# Reshaping a minibinder's interface with precorrin-2 dehydrogenase

The surface that the binder covered on this Mammaliicoccus precorrin-2 dehydrogenase consisted of two largely hydrophobic strands and the helices and loops around them. The binder, a chain of 63 residues, laid its first and third strands along the target's, with a helix alongside.

Target sequence: MYPIQLNLKGKHVVIIAGGKIAWRKFSKLKSEPCSIDVIAREFHEHFDTIQLTKHICLIQVDYQREHIAHADLIIIATNQPEK

Starting binder: SSYKIYLFQIRLGDFTSPGAIITDDEDESRGKIFIFDSDDEDEEFSEEELREIAEEFAEEFLN

The two are predicted to dock like this:
């Protein structure tokens, strides 16, 4: 597959799911100059340790399409791709 | 509606993951970028498997 490099400055990232995979992706992205929403029904306990900022939102809901309407990048961090 | 799916190795800072750009055939400027990751670090997806997953996500998340 052809590689591409993404620049996240000023972008909006949505992570779908709140498990261990989501935590690892969040941890790698939190230092990037982007805003991050994590959309999940449940969050892994590691998310209890984050320092919330104005650019980080944990949203405890069932996924709905409007949650990614303004996203530039969507990370699917679940074992169930149809979710 | 119909989509075009472009598979890439997507690099974000220090990590790289397989992913897709999924575009609407009527307006390619409205594409979204998806990164597909598994719960299991041992899992690898073939290019055909990634395309099938991307098609499912286009139907689920974009329609």
């Amino acid at each position: 597959m052809y590689p591409i490099q993404l620049n996240l400055k000023g972008k909006h990232v949505v992570i779908i799911a709140g498990g261990k995979i989501a935590w690892r992706k969040f941890s790698k992205l939190k230092s990037e100059p982007c805003s991050i929403d994590v959309i999940a029904r449940e969050f892994h306990e590691h998310f209890d340790t984050i320092q919330l900022t104005k650019h980080i939102c944990l949203i405890q809901v069932d996924y709905q399409r409007e949650h990614i309407a303004h996203a530039d990048l969507i990370i699917i961090a679940t074992n169930q791709p149809e979710k | 509606s119909s989509y075009k799916i472009y598979l890439f190795q997507i690099r974000l800072g220090d990590f790289t993951s397989p992913g897709a750009i999924i575009t609407d055939d009527e307006d390619e400027s409205r594409g979204k970028i998806f990164i597909f990751d598994s719960d299991d670090e041992d899992e690898e997806f073939s290019e055909e498997e990634l395309r099938e997953i991307a098609e499912e996500f286009a139907e689920e998340f974009l329609n």

All structures and effects described here came from a structural model, so they are plausible predictions that remain untested. Each design was made from, and compared with, the best one so far, called the template. Edits were always to the binder.

## The binder's three strands

The first design had methionine in place of Leu7 and leucine in place of Pro18. Predicted binding was weaker, and the template stayed. Leu7 had rested against the target's Met1, which Pro18 only grazed. The edited binder could not be placed reliably, so the contacts offered no explanation and neither edit could be singled out.

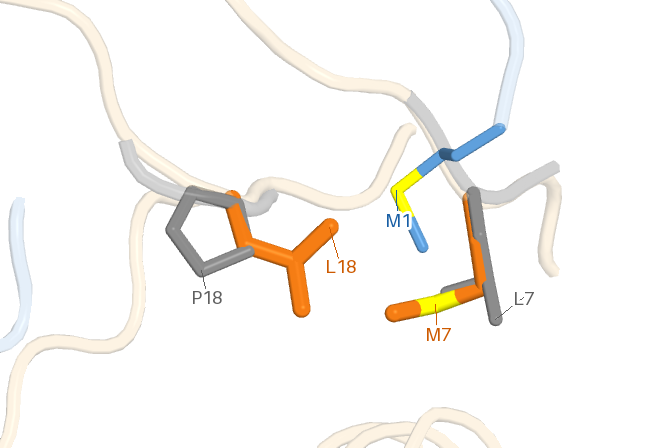
Methionine in place of Leu7 and leucine in place of Pro18 near the target's Met1, with old side chains gray, new ones orange and target residues blue. These views use one predicted model apiece and draw its polar contacts as dashes; the text goes by what most predictions agree on, which may be fewer bonds.

Leucines in place of both Lys32 and Phe34, on the third strand, left predicted binding about the same. Lys32 had hydrogen-bonded to the target backbone at Ile68, Ala69 and Ala71, which a leucine side chain cannot do. Both leucines touched the target's Ile74, but position 34 no longer reached its Ile76. The contacts did not explain why these losses were tolerated. Like every design that merely matched the template, this one was set aside.

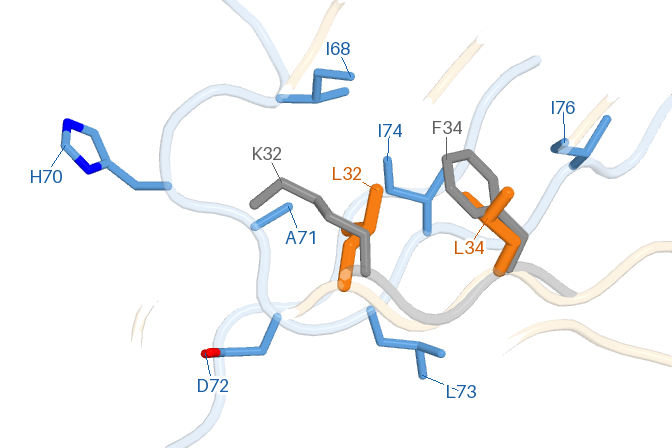
Leucines in place of Lys32 and Phe34, with target residues including Ile68, Ala71, Ile74 and Ile76.

With serine in place of Phe15 and leucine in place of Glu47, predicted binding hardly moved. The second-strand phenylalanine had covered the target's Lys25, Lys28 and Leu29, whereas serine reached only Lys28. On the helix, position 47 all but lost the target's Met1. New polar links may have compensated, joining the binder's Asp14 to target Lys28 and its Ser17 to target Lys25.

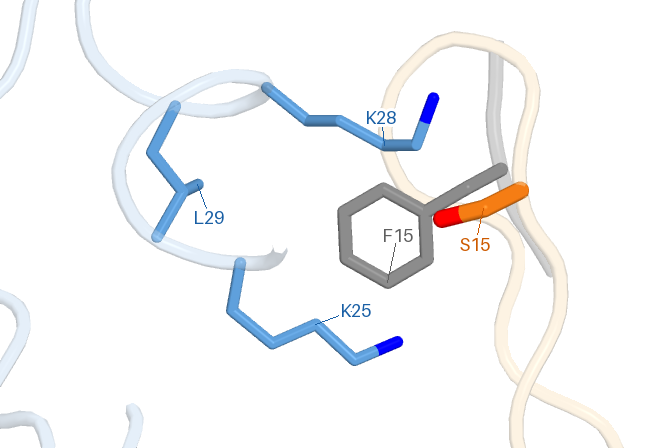
Serine in place of Phe15, beside the target's Lys25, Lys28 and Leu29.

Next came isoleucine in place of Phe8 and arginine in place of Phe36, with no real change in predicted binding. Position 8 kept the target's Ile4 but lost its Tyr2, while Arg36 settled against the target's Ile76, which phenylalanine had only brushed. Gain and loss may have cancelled.

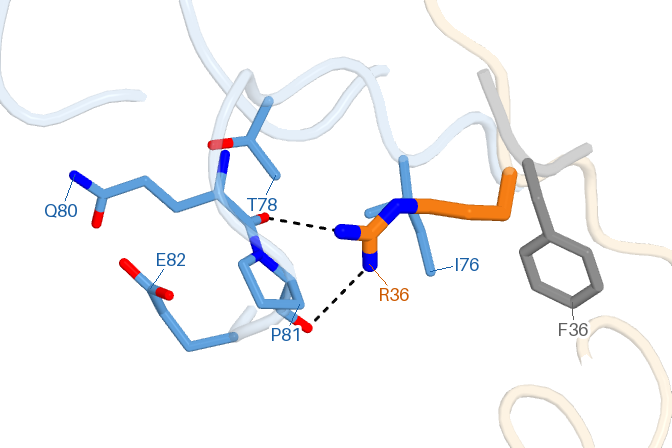
Arginine in place of Phe36, with the target's Ile76, Thr78 and Pro81.

Aspartate in place of Gly13, together with threonine in place of the binder's Ile21, gave similar predicted binding. Both original residues had been marginal to the interface, and Thr21 made no lasting contact. Asp13, in a loop, gained a backbone hydrogen bond with the target's Glu32, but bringing two negative charges together may have offset it.

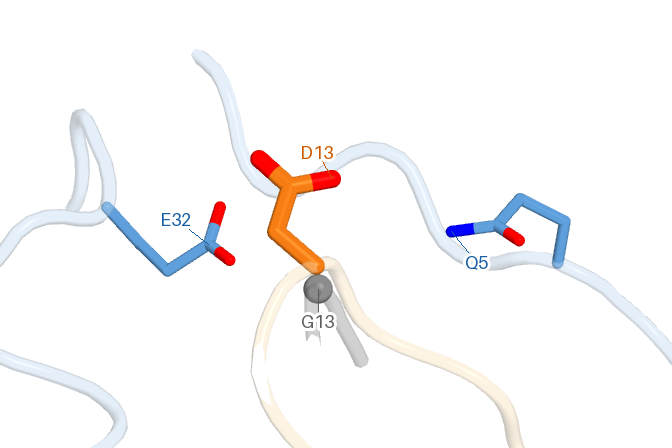
Aspartate in place of Gly13, near the target's Gln5 and Glu32.

Predicted binding also held level with phenylalanine in place of Ile33 and methionine in place of Phe34. Phe33 preserved the contacts with the target's Leu6 and Leu73 and extended the backbone pairing to its Asp72. Met34 kept target Ile76 but lost Ile74. This stretch appeared to accept hydrophobic side chains of several shapes.

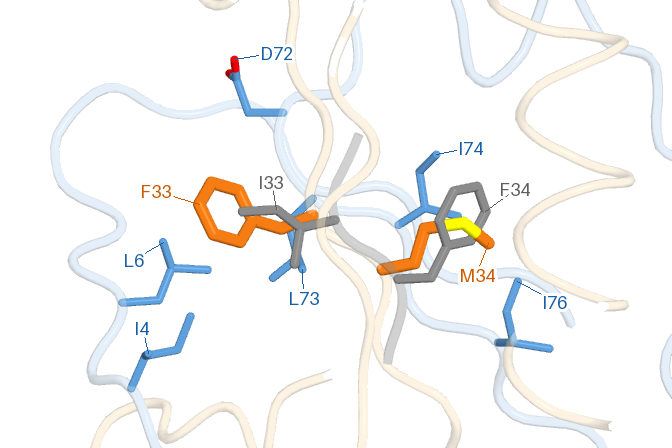
Phenylalanine in place of Ile33 and methionine in place of Phe34, with the target's Leu6 and Asp72, Leu73, Ile74 and Ile76.

A design with valine in place of Ile35 and lysine in place of Asp37 was predicted to bind about as well as the template. The shorter valine lost the target's Ile75. Lys37 gave up aspartate's salt bridge to target Lys25 and contact with target Ile21, hydrogen-bonding to Asn79 instead. Both positions kept their backbone bonds, which perhaps mattered more than that bridge.

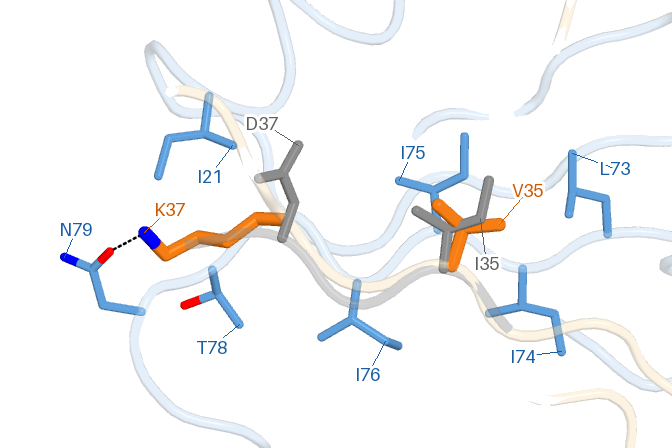
Valine in place of Ile35 and lysine in place of Asp37, with the target's Ile21, Ile75, Ile76 and Asn79.

Isoleucine in place of Leu7 and tyrosine in place of Phe36 made little difference to predicted binding. Ile7 still met the target's Met1, and Tyr36 made fuller contact with its Ile76. However, the neighbouring binder residues Phe34 and Ile35 lost some packing, suggesting that contact had mostly been redistributed.

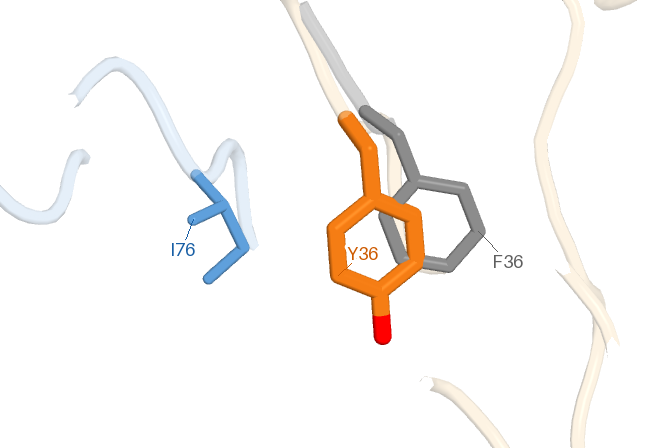
Tyrosine in place of Phe36, against the target's Ile76.

## The helix, the long loop and the first strand

Asparagine in place of Glu41 and phenylalanine in place of Glu60 produced no clear shift in predicted binding. Loop position 41 had no lasting target contact either way. On the helix, Glu60 had skimmed the target's Arg65 and Lys83, and the new ring lay against Lys83, apparently to little benefit.

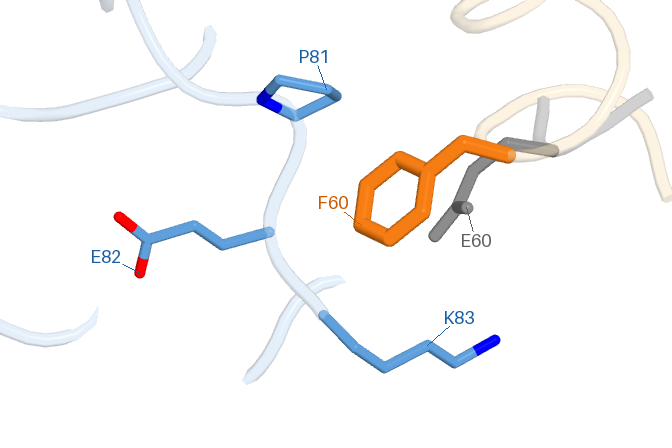
Phenylalanine in place of Glu60, near the target's Pro81, Glu82 and Lys83.

Lysine in place of Gln9 left predicted binding essentially unchanged. Contact with the target's Met1 disappeared, but contact with its Pro3 and the backbone bonds to its Tyr2 and Ile4 survived. Strand pairing uses main-chain atoms, which probably explained the tolerance.

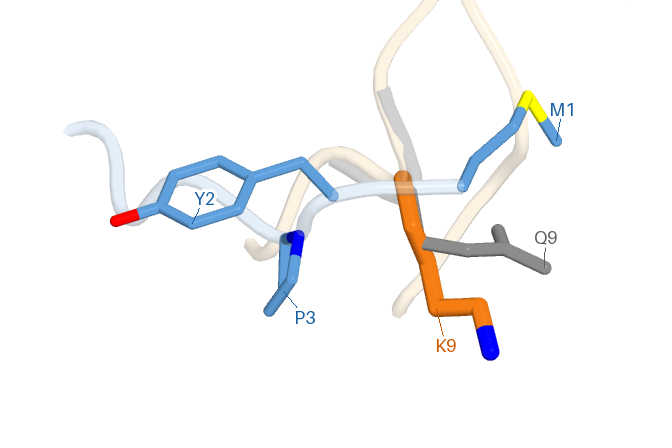
Lysine in place of Gln9, beside the target's Met1, Tyr2 and Pro3.

Isoleucine in place of Phe61 made predicted binding stronger, and this design became the template. Near the end of the helix, phenylalanine had touched the target's Tyr63, Ile68, Ile76 and Lys83. Isoleucine kept only Ile68, while the binder's Glu60 gained a hydrogen bond to target Tyr63. The smaller side chain may have let the helix settle more comfortably, a reminder that touching more residues need not mean fitting better.

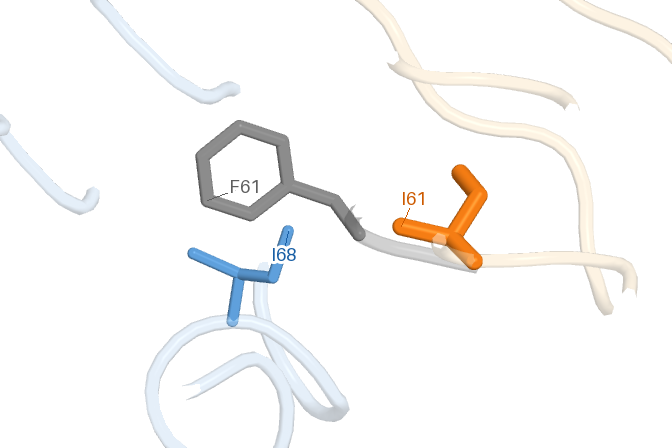
Isoleucine in place of Phe61 beside the target's Ile68, with the old binder overlaid on the new pose.

Predicted binding stayed much the same with glutamate in place of Asp39. In the new template, this loop aspartate formed salt bridges with the target's Arg24 and Lys25. The longer glutamate lay against the target's Ile21 and Asn79 instead, apparently an even trade, and the edit was dropped.

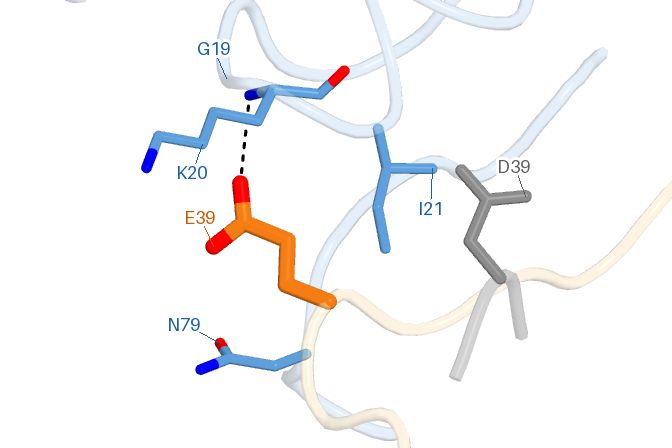
Glutamate in place of Asp39 near the target's Ile21 and Asn79, with the old binder overlaid on the new pose.

Tyrosine in place of Phe45 and leucine in place of Ile53 strengthened predicted binding, and both were carried forward. Phe45, in the loop, had made no lasting target contact, but tyrosine reached the target's Pro81. Leu53 touched that proline from the helix, as isoleucine had, and the binder's Asp40 gained contact with target Arg24. Aromatic rings often sit well against proline, although either edit could have been responsible.

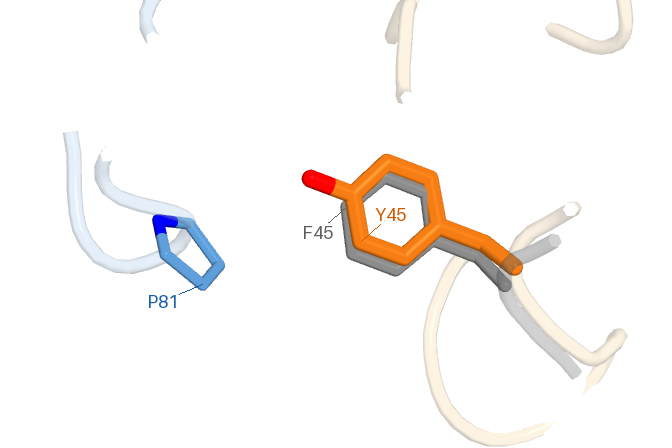
Tyrosine in place of Phe45, next to the target's Pro81.

## The paired strands and the adjoining helix

Valine in place of Leu12 and aspartate in place of Glu60 gave stronger predicted binding, so this pair entered the template. At the end of the first strand, valine kept the target's Leu6 and Leu8 but lost its Leu73. Asp60 retained the hydrogen bond to target Tyr63 and contact with Arg65, but gave up a salt bridge to Lys83 and a backbone bond to Arg65. Elsewhere, the binder's Asp39 picked up the target's Ile21 and Asn79. With so much lost, the contacts did not clearly account for the gain.

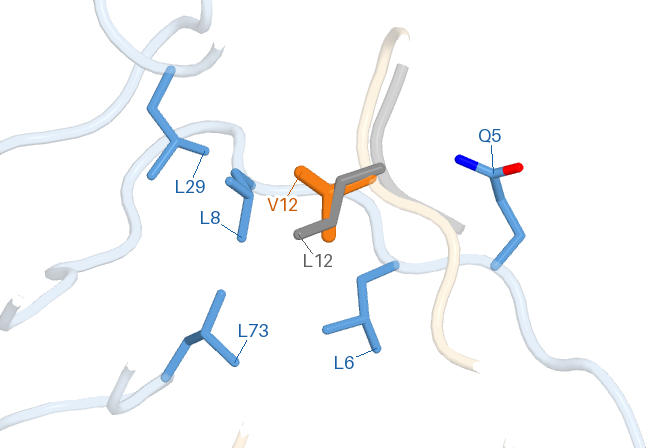
Valine in place of Leu12, with target residues including Leu6, Leu8 and Leu73.

With arginine in place of Phe8 and leucine in place of Asp37, predicted binding was stronger, and the template took both edits. Arg8 touched the target's Tyr2 and Ile4, as the ring had. Leu37 surrendered the salt bridge to target Lys25 but still touched that residue and Ile21, kept the backbone bond to Ile76, and added Ile75 and Ala77. The binder's Glu41 also reached target Arg24. Leucine plausibly suited this mostly nonpolar pocket better than aspartate or lysine, though it was never tested alone.

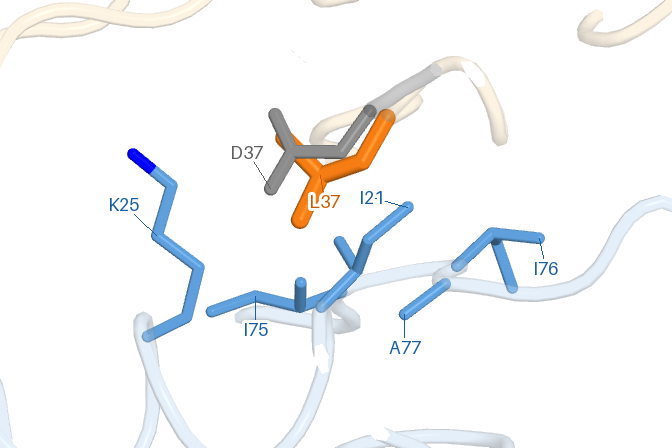
Leucine in place of Asp37, among the target's Ile21, Lys25, Ile75, Ile76 and Ala77.

Tyrosine in place of Phe57 brought no appreciable change in predicted binding and was not kept. The ring stayed against the target's Ile76 and also reached its Tyr63. Nearby, the binder's Asp60 regained a hydrogen bond to Tyr63, lost in the previous design, but gave up a backbone bond to target Arg65, perhaps a balanced exchange.

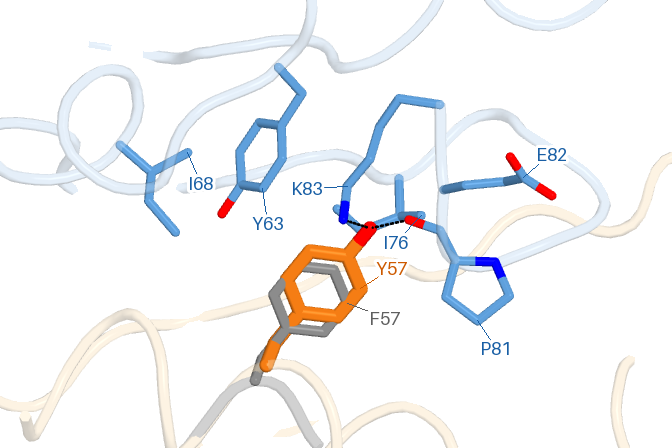
Tyrosine in place of Phe57, with target residues including Tyr63, Ile68 and Ile76.

Tyrosine in place of Gln9 and threonine in place of Arg11 matched the template in predicted binding, leaving it unchanged. Tyr9 reproduced glutamine's contacts. Thr11 lost a hydrogen bond to the target's Gln5 but still touched it and paired with the backbone of target Ile4 and Leu6. Again, the main chain seemed to do most of the work.

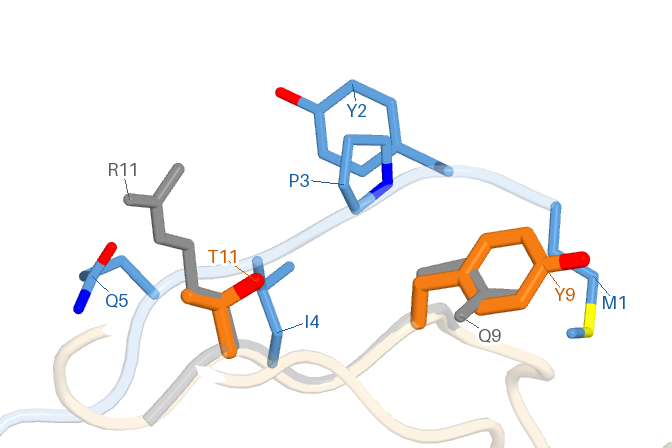
Tyrosine in place of Gln9 and threonine in place of Arg11, along the target's Met1 to Gln5.

## The whole interface

The best design overall carried Arg8, Val12, Leu37, Tyr45, Leu53, Asp60 and Ile61. Its predicted binding was far stronger than the starting binder's, and its interface was modelled with confidence.

Final binder: SSYKIYLRQIRVGDFTSPGAIITDDEDESRGKIFIFLSDDEDEEYSEEELRELAEEFAEDILN

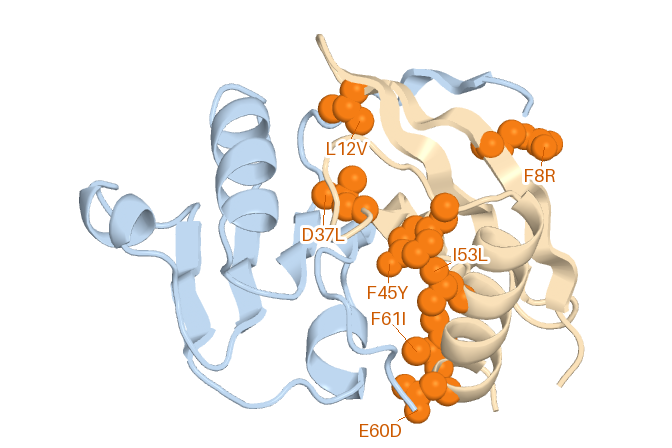
The final complex, with the target pale blue, the binder pale orange and side chains that differ from the start as orange spheres.

The predictions favored a binder that paired with both target strands: binder positions 9 and 11 along the target's Tyr2 to Leu6, and positions 33, 35 and 37 along its Ile74 to Ile76. Side chains at 9 and 11 could vary widely. Binder positions 10, 12 and 33 to 35 carried hydrophobic residues against the target's leucines and isoleucines, with some latitude in shape where tested.

Around that core, the models favored isoleucine over phenylalanine at binder position 61, facing target Ile68, the only gain traced to a single edit. Leucine at 37 with arginine at 8, valine at 12 with aspartate at 60, and tyrosine at 45 with leucine at 53 were favored as pairs, although Tyr45 had no steady contact with target Pro81 in the final model. The predictions argued against combining methionine at 7 with leucine at 18, and gave little reason to add bulk at the rim or to preserve a salt bridge for its own sake.